The starting design was a 94-residue minibinder that laid a four-stranded sheet against a bacterial HicB family protein.

Target sequence: MNTADRYTYRVVWSDEDQEYVGTVAELPSLSWLAADSAEALVGIRRLAADVVKDMEAAGETPPLPLHDRHYSGKFQVRIPPEIHRRLALEAAEDHISLNRLIAARLA

Starting binder sequence: GAELEAVKEGNRYYLELKYIKHKIFVPAVLNALTGKLRIAWSSRAEKLPKSVKEKIAEKFEEFKKKVLKNPEKLEEYVEEAREELEEVLDDYFN

Predicted structure:
């Protein structure tokens, strides 16, 4: 089984290209254009698998599928001070922590 | 016209040739460490005559030799390759 089989693929219509565009989140510089959406998906999956195979043959580690990555739930963001203030005031008015308010807004 | 995009990520150059009028799409991947160039032919590009595909491949190989020697000139070599690839496709289709 190729690691690329577990990658995240998307197919979207492009007005500029007048075709469907297949993309893969783990290899963002790859794309595959096709007139048929199913063909765009097959093409981008095949291209990603080939790239992963070439990486492995060269001794390189392919990107870990997004689904397989560990996410602790802890991270930092930098936001404008006025947004920070607004969120803090709202959390206080609702009698909940800022973390809890933010988690609810992101859901 | 023809568009050619190139992005360097890690040890690879990711290339995308588009000839929009006839919906020809040719992605390619160049491994900067090994020199291996993989050209992928979309369904319409796969149906091009062998002689035309060989000319396209020759232009990608010329691009590879230049960019591996002088990586700092990537944008210059992309535009040169774009023009040459456009000419190959224009000669066939027009």
């Amino acid at each position: 089984m190729n690691t690329a089989d577990r990658y995240t693929y998307r197919v979207v219509w492009s007005d500029e290209d007048q075709e469907y565009v297949g993309t893969v989140a783990e290899l963002p510089s790859l794309s595959w254009l096709a007139a048929d959406s199913a063909e765009a998906l097959v093409g981008i999956r095949r291209l990603a698998a080939d790239v992963v195979k070439d990486m492995e043959a060269a001794g390189e580690t392919p990107p870990l599928p997004l689904h397989d990555r560990h996410y602790s739930g802890k991270f930092q963001v930098r936001i404008p001070p006025e947004i920070h203030r607004r969120l803090a005031l709202e959390a206080a008015e609702d009698h909940i922590s800022l973390n809890r308010l933010i988690a609810a807004r992101l859901a | 016209g023809a568009e050619l995009e190139a992005v360097k990520e890690g040890n690879r150059y990711y290339l995308e040739l588009k000839y929009i009028k006839h919906k020809i799409f040719v992605p390619a991947v160049l491994n900067a460490l090994t020199g291996k160039l993989r050209i992928a032919w979309s369904s319409r590009a796969e149906k091009l005559p062998k002689s035309v595909k060989e000319k396209i491949a020759e232009k990608f190989e010329e691009f590879k030799k230049k960019v591996l020697k002088n990586p700092e000139k990537l944008e210059e070599y992309v535009e040169e390759a774009r023009e040459e690839l456009e000419e190959v496709l224009d000669d066939y289709f027009n």

Every structure and outcome described here came from a computational prediction, and none was measured in an experiment.

At the centre of the interface, binder F25, P27 and A40 gathered around W32 on a target strand, while binder Y14 and E16 met the target loop from S29 to S31. To one side, binder R12, K36 and R38 faced an acidic patch formed by target D50, D54 and E60. To the other, binder K18 paired with target D17. Each mutant was built on the best design so far, the incumbent, and compared with it.

Introduced into this binder, V7E was a neutral change for predicted binding. The valine, on the first strand, had only grazed target S29, and the glutamate formed a hydrogen bond to it. A new bond can be worth little when its partners must give up water to make it. V7 stayed.

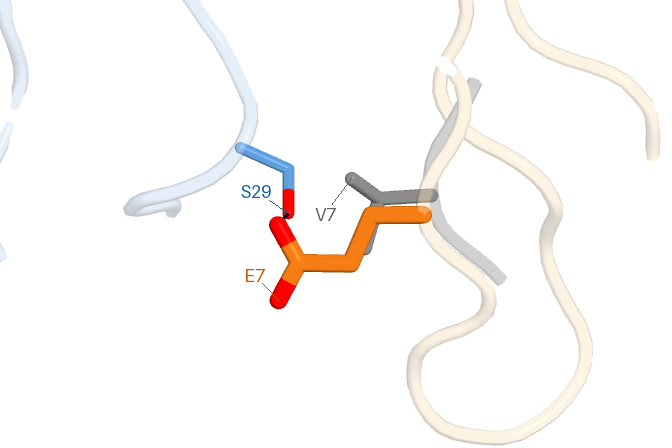
Binder edit V7E is shown with the old side chain in gray, the new one in orange and target S29 in blue. Here and below, any dashes link polar atoms that lie close in one sampled model; the text follows the consensus of the predictions, so the two can differ.

The predicted affinity of the R12K mutant came out far behind the incumbent's. On the second strand, the arginine had rested against target M55 and formed a salt bridge with target E60. With lysine, the binder could not be placed reliably. The charge was unchanged, which suggests that arginine's longer reach and flat guanidinium group mattered.

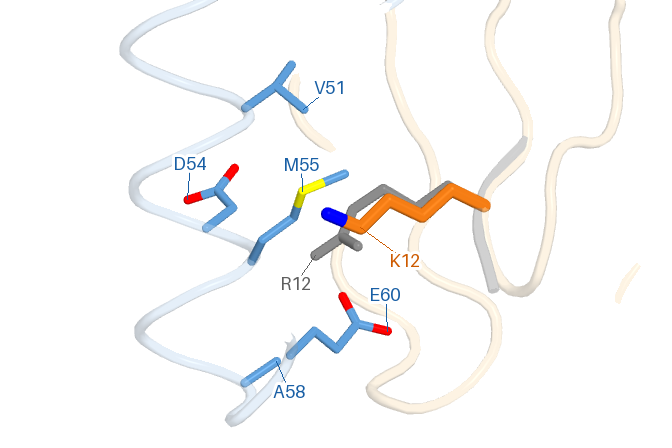
R12K is overlaid on the earlier pose, near target D54, M55 and E60.

Compared with the incumbent, the binder carrying A81L showed a loss of predicted affinity. A81, in the third helix, had made no lasting contact with the target, and the mutant's binding mode was uncertain. The contacts did not explain this result.

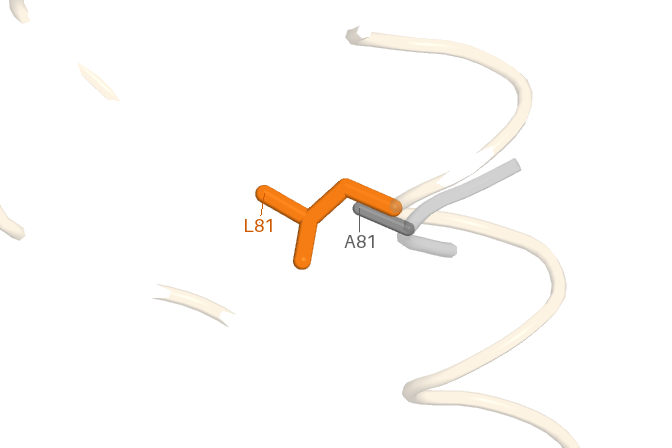
A81L is shown with no target residue close enough to draw.

R12A/K23E/R44K was a large setback for modelled binding, and gave no dependable complex. It removed the arginine that had engaged target M55 and E60. It also reversed the charge of binder K23, which had bonded to the backbone of target Q18 and lain against the acidic E19, a target residue that binder R44 only brushed. Lost contacts and charge repulsion were both plausible causes.

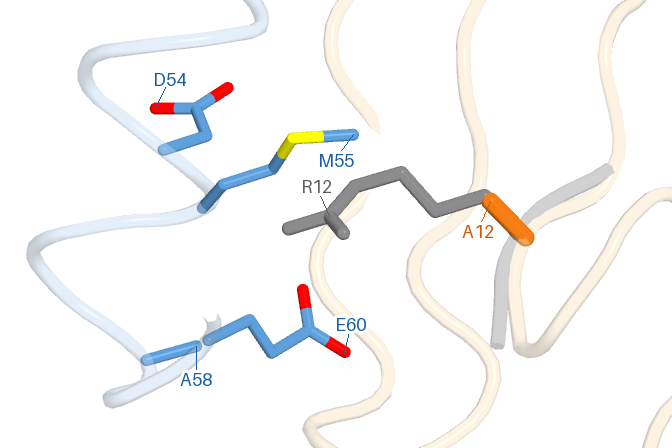
R12A is overlaid on the earlier pose, beside target D54, M55 and E60.

The computed affinity of R12A/E16R/A40G fell behind the incumbent's. Besides giving up R12, the binder lost the glutamate that had hydrogen-bonded to target S31 and the methyl group that had touched target W32. No reliable structure emerged, and the cost could not be divided among the edits.

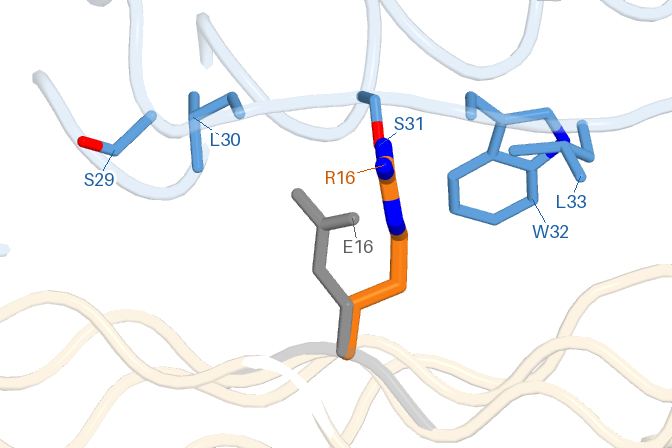
E16R is superimposed on the earlier pose, along target S29 to L33.

The binder carrying V7T/R38H/S42W showed a drop in predicted affinity. Binder R38 had lain against target D50 and paired with D54, a role that suits the shorter, mostly neutral histidine poorly. Binder V7 and S42 had made only glancing contacts, though a tryptophan at 42 may have crowded target W32 and L33. With the mutant's placement uncertain, both explanations were tentative.

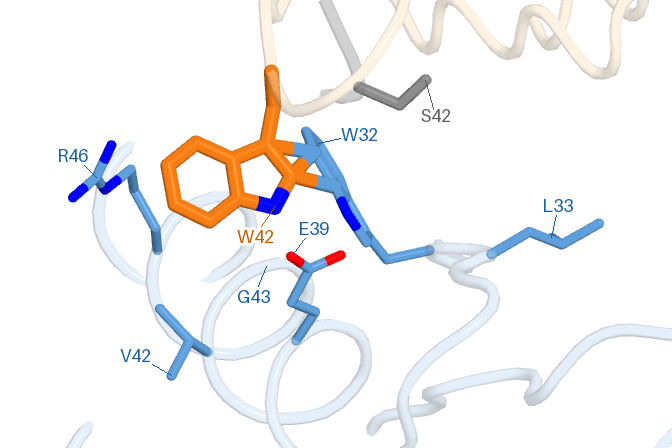
S42W is shown among target W32, L33, E39 and G43.

Introduced alone, P27A was a large improvement for predicted binding. The proline, on the third strand, had touched target W32 and L47, whereas alanine kept only W32. Elsewhere, binder K18 settled against target D17 and binder F25 drew away from target S31. The benefit probably lay in the backbone: proline lacks an amide hydrogen and fits poorly within a sheet, so alanine may have allowed a more regular strand. This mutant became the incumbent.

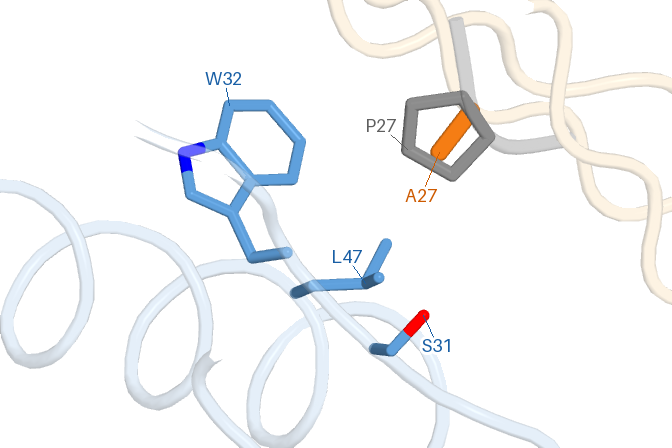
P27A is shown beside target S31, W32 and L47.

Set against the new incumbent, K23S came out about even in modelled affinity. The lysine had leaned on target E19, and the serine hydrogen-bonded to it instead. One modest contact apparently replaced another, and K23 was retained.

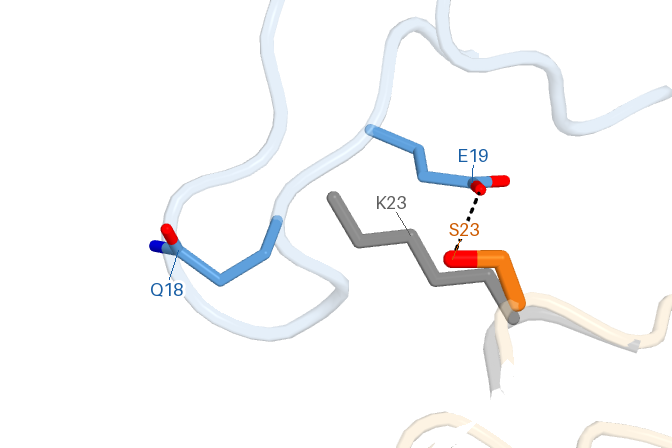
K23S is shown next to target Q18 and E19.

The binder carrying R12K/K18N/R38W showed a steep loss of predicted affinity and had no well-defined placement. Each replaced residue had been paired with target acids: R12 with D54 and E60, K18 with D17, and R38 with D50. R12K had already been very costly alone, so this mutant said little about the other edits.

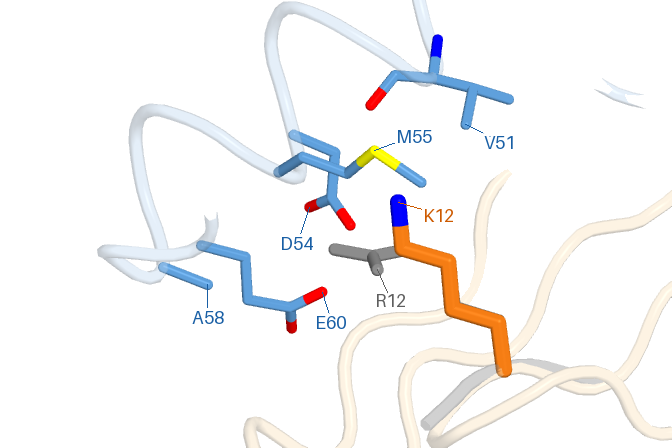
R12K is laid onto the earlier pose, facing target V51, D54, M55 and E60.

R12L/V29I/S43D was a major setback for computed binding, leaving the complex unresolved. Leucine could not replace the arginine's salt bridges. Isoleucine added bulk where binder V29 had met target V51, and aspartate put a negative charge where binder S43 had hydrogen-bonded to target E39. Any of these could have contributed.

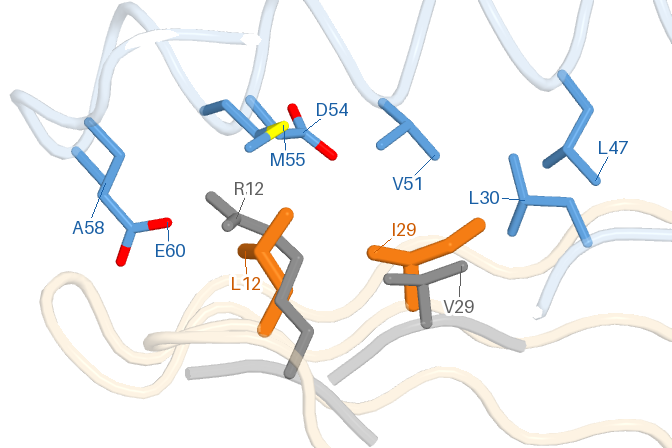
R12L and V29I are shown with target V51, D54, M55 and E60.

The predicted affinity of E16M/K18A/S43N trailed the incumbent's by a wide margin. Binder E16 had hydrogen-bonded to the backbone and side chain of target S31, binder K18 had engaged target D17 and L33, and binder S43 had bonded to target E39. The mutant's contacts could not be established, but methionine and alanine lack the polar groups they replaced, which may account for the decline.

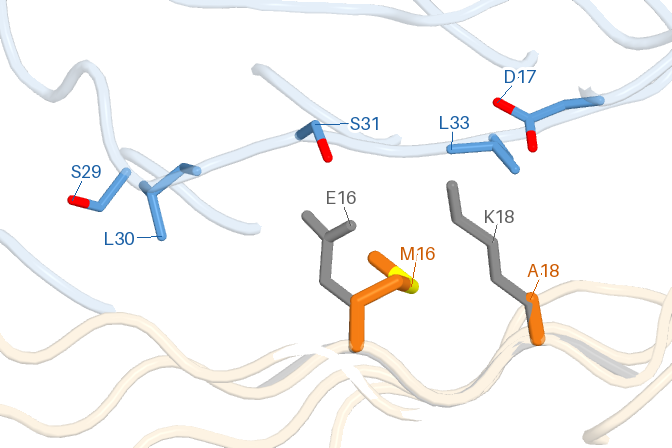
E16M and K18A are overlaid on the earlier pose, near target D17, S31 and L33.

Compared with the incumbent, the binder carrying S43Y showed essentially no change in predicted affinity. The serine's hydrogen bond from the first helix to target E39 gave way to a faint touch, while binder K36 gained a salt bridge to target D54. Either the hydrogen bond was worth little or its loss was offset. The edit was not kept.

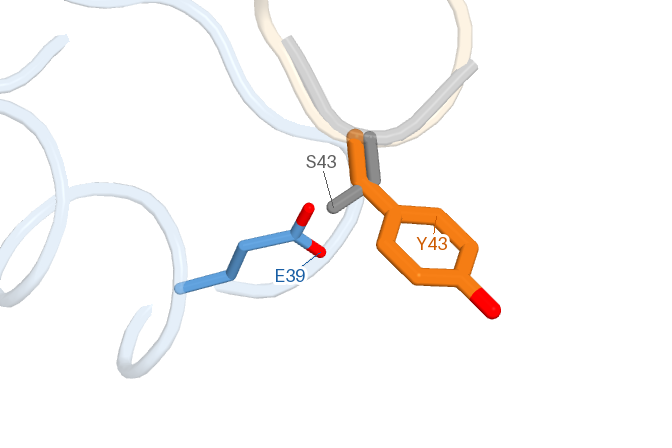
S43Y is shown beside target E39.

Introduced into a binder loop, I20K was an improvement for modelled binding. Isoleucine had found no steady partner, whereas lysine formed salt bridges with target E16 and D17. A flexible, positive side chain appeared to suit this acidic target loop, and it sacrificed no existing contact. I20K joined P27A in the incumbent.

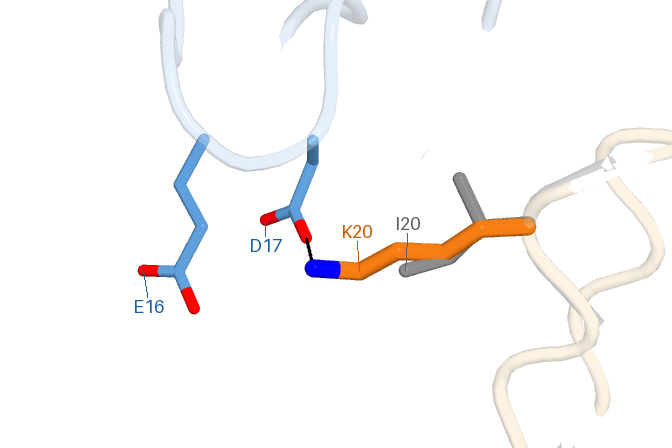
I20K is shown with target E16 and D17.

The computed affinity of N11K/K18V/S42F came out far behind that of this incumbent. The edits replaced the asparagine that had hydrogen-bonded to target E60, removed the lysine paired with target D17, and put a ring where serine had skimmed target W32 and L33. No trustworthy structure was available to distinguish lost polar contacts from crowding.

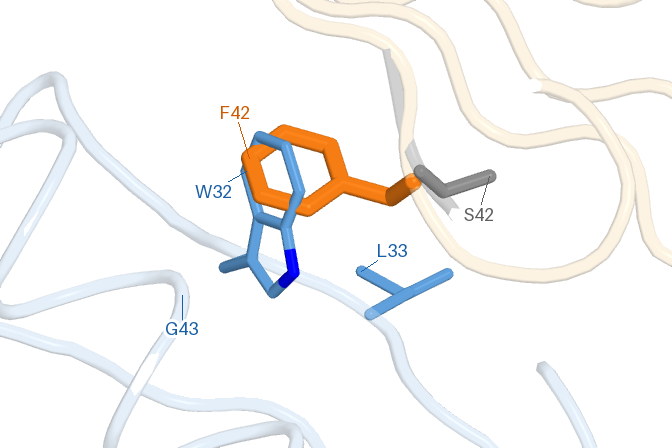
S42F is superimposed on the earlier pose, by target W32, L33 and G43.

The binder carrying only S42Y showed a large loss of predicted affinity and could not be positioned with confidence. Since the serine had hardly touched target W32 and L33, the likelier problem was a lack of room for tyrosine in this binder loop. That reading also fitted the mutants containing S42W and S42F. A residue can contribute little contact and still need to be small.

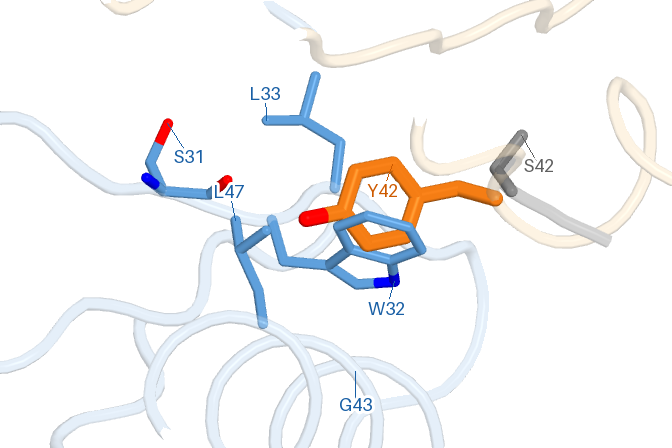
S42Y is laid onto the earlier pose, among target W32, L33, G43 and L47.

Introduced together, E16D/K20R/R38M improved predicted binding. The shorter binder D16 kept a hydrogen bond to target S31 but lost the one to its backbone. Binder R20 preserved the salt bridges with target E16 and D17, lay against both residues, and added a hydrogen bond to the backbone of target E16. On the fourth strand, binder M38 gave up the salt bridge to target D50 but nestled against D50 and the nonpolar V51. A closer fit at either 20 or 38 could have explained the gain, though neither edit was tested alone. All three were carried forward.

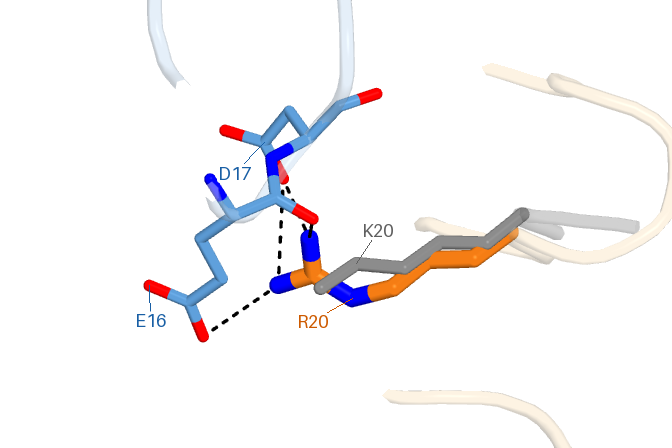
K20R is shown alongside target E16 and D17.

The modelled affinity of A40R came out roughly level with the updated incumbent's. Alanine had touched only target W32. Arginine kept that contact, reached target L47 and formed a salt bridge with target D50, while binder K18 moved against target D17. The cost of ordering and desolvating a long, charged side chain may have cancelled these additions, and A40 remained.

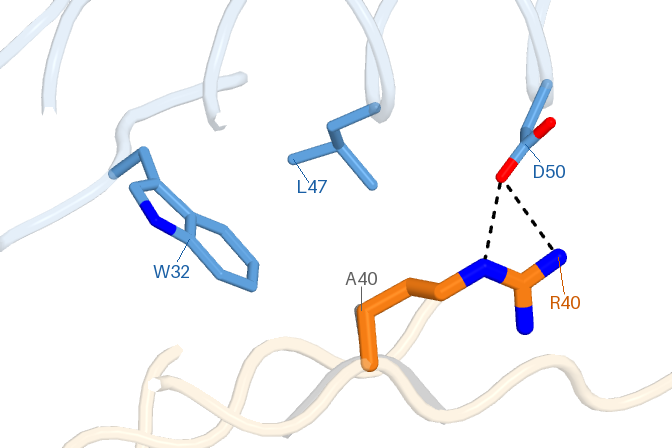
A40R is shown with target W32, L47 and D50.

The binder carrying D16A/L33K/A40Y showed no clear change in predicted affinity. Binder Y40 spread from target W32 to L47 and D50, hydrogen-bonding to the aspartate, and binder K18 again closed on target D17. However, binder A16 could not bond to target S31, and binder K33 lost the leucine's contact with target E60. Binder R20 also lost its bond to the backbone of target E16, and binder M38 left target D50 and V51. Gains and losses may have balanced, and the incumbent stood.

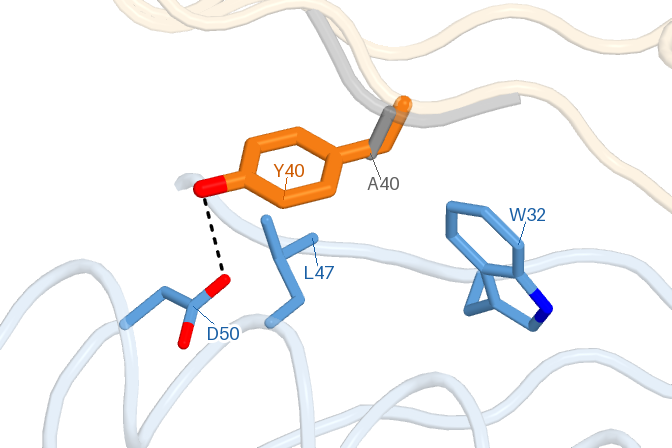
A40Y is shown near target W32, L47 and D50.

Introduced into the third strand, F25H was a setback for computed binding. Phenylalanine had covered target W32 and L33, but histidine reached only L33, and binder D16 lost its hydrogen bond to target S31. The smaller, more polar ring seemed a poorer match for this hydrophobic patch, so F25 stayed.

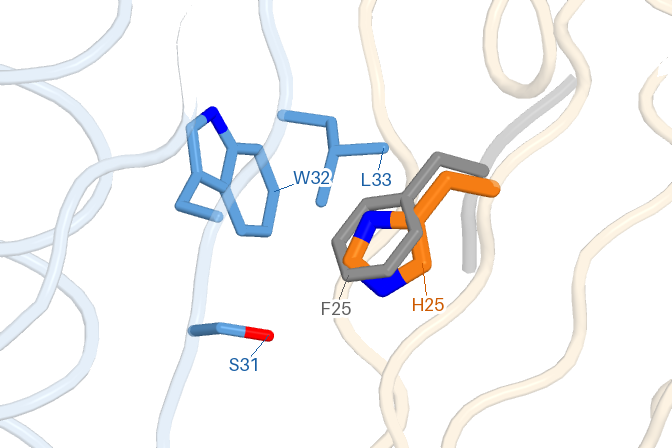
F25H is shown beside target S31, W32 and L33.

The best design overall was E16D/I20R/P27A/R38M relative to the start. Its predicted binding was far better than the starting design's, and its interface was modelled with confidence.

Final binder sequence: GAELEAVKEGNRYYLDLKYRKHKIFVAAVLNALTGKLMIAWSSRAEKLPKSVKEKIAEKFEEFKKKVLKNPEKLEEYVEEAREELEEVLDDYFN

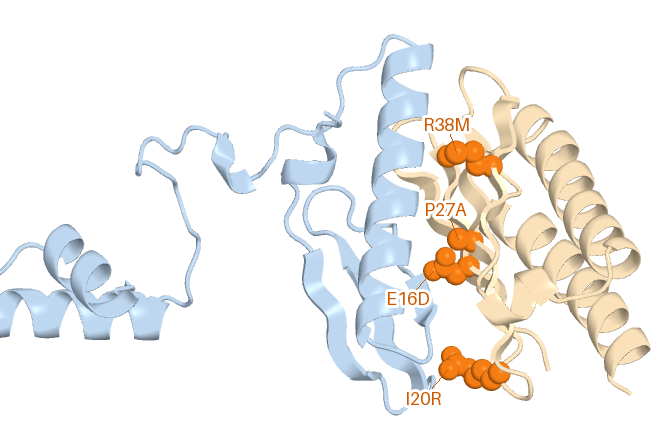
The final complex is shown with the target in pale blue, the binder in pale orange and the side chains that differ from the start as orange spheres.

For this target, the predictions favored a binder sheet with a nonpolar centre and positive charge on both flanks. Around target W32, they preferred phenylalanine to histidine at binder position 25 and, strongly, alanine to proline at 27. On one flank they favored arginine at 12, facing target D54, M55 and E60; every mutant that replaced it fell behind, even with lysine. On the other they favored lysine or arginine at 20, facing target E16 and D17. Binder K18 also looked worth keeping, although it was only changed alongside other residues, and D16 and M38 were likewise supported only as part of a combination.

The predictions argued against an aromatic side chain at binder position 42 and, for unclear reasons, leucine at 81. Binder positions 7, 23, 40 and 43 each tolerated a substitution, but even new hydrogen bonds or salt bridges there brought no clear gain in predicted affinity.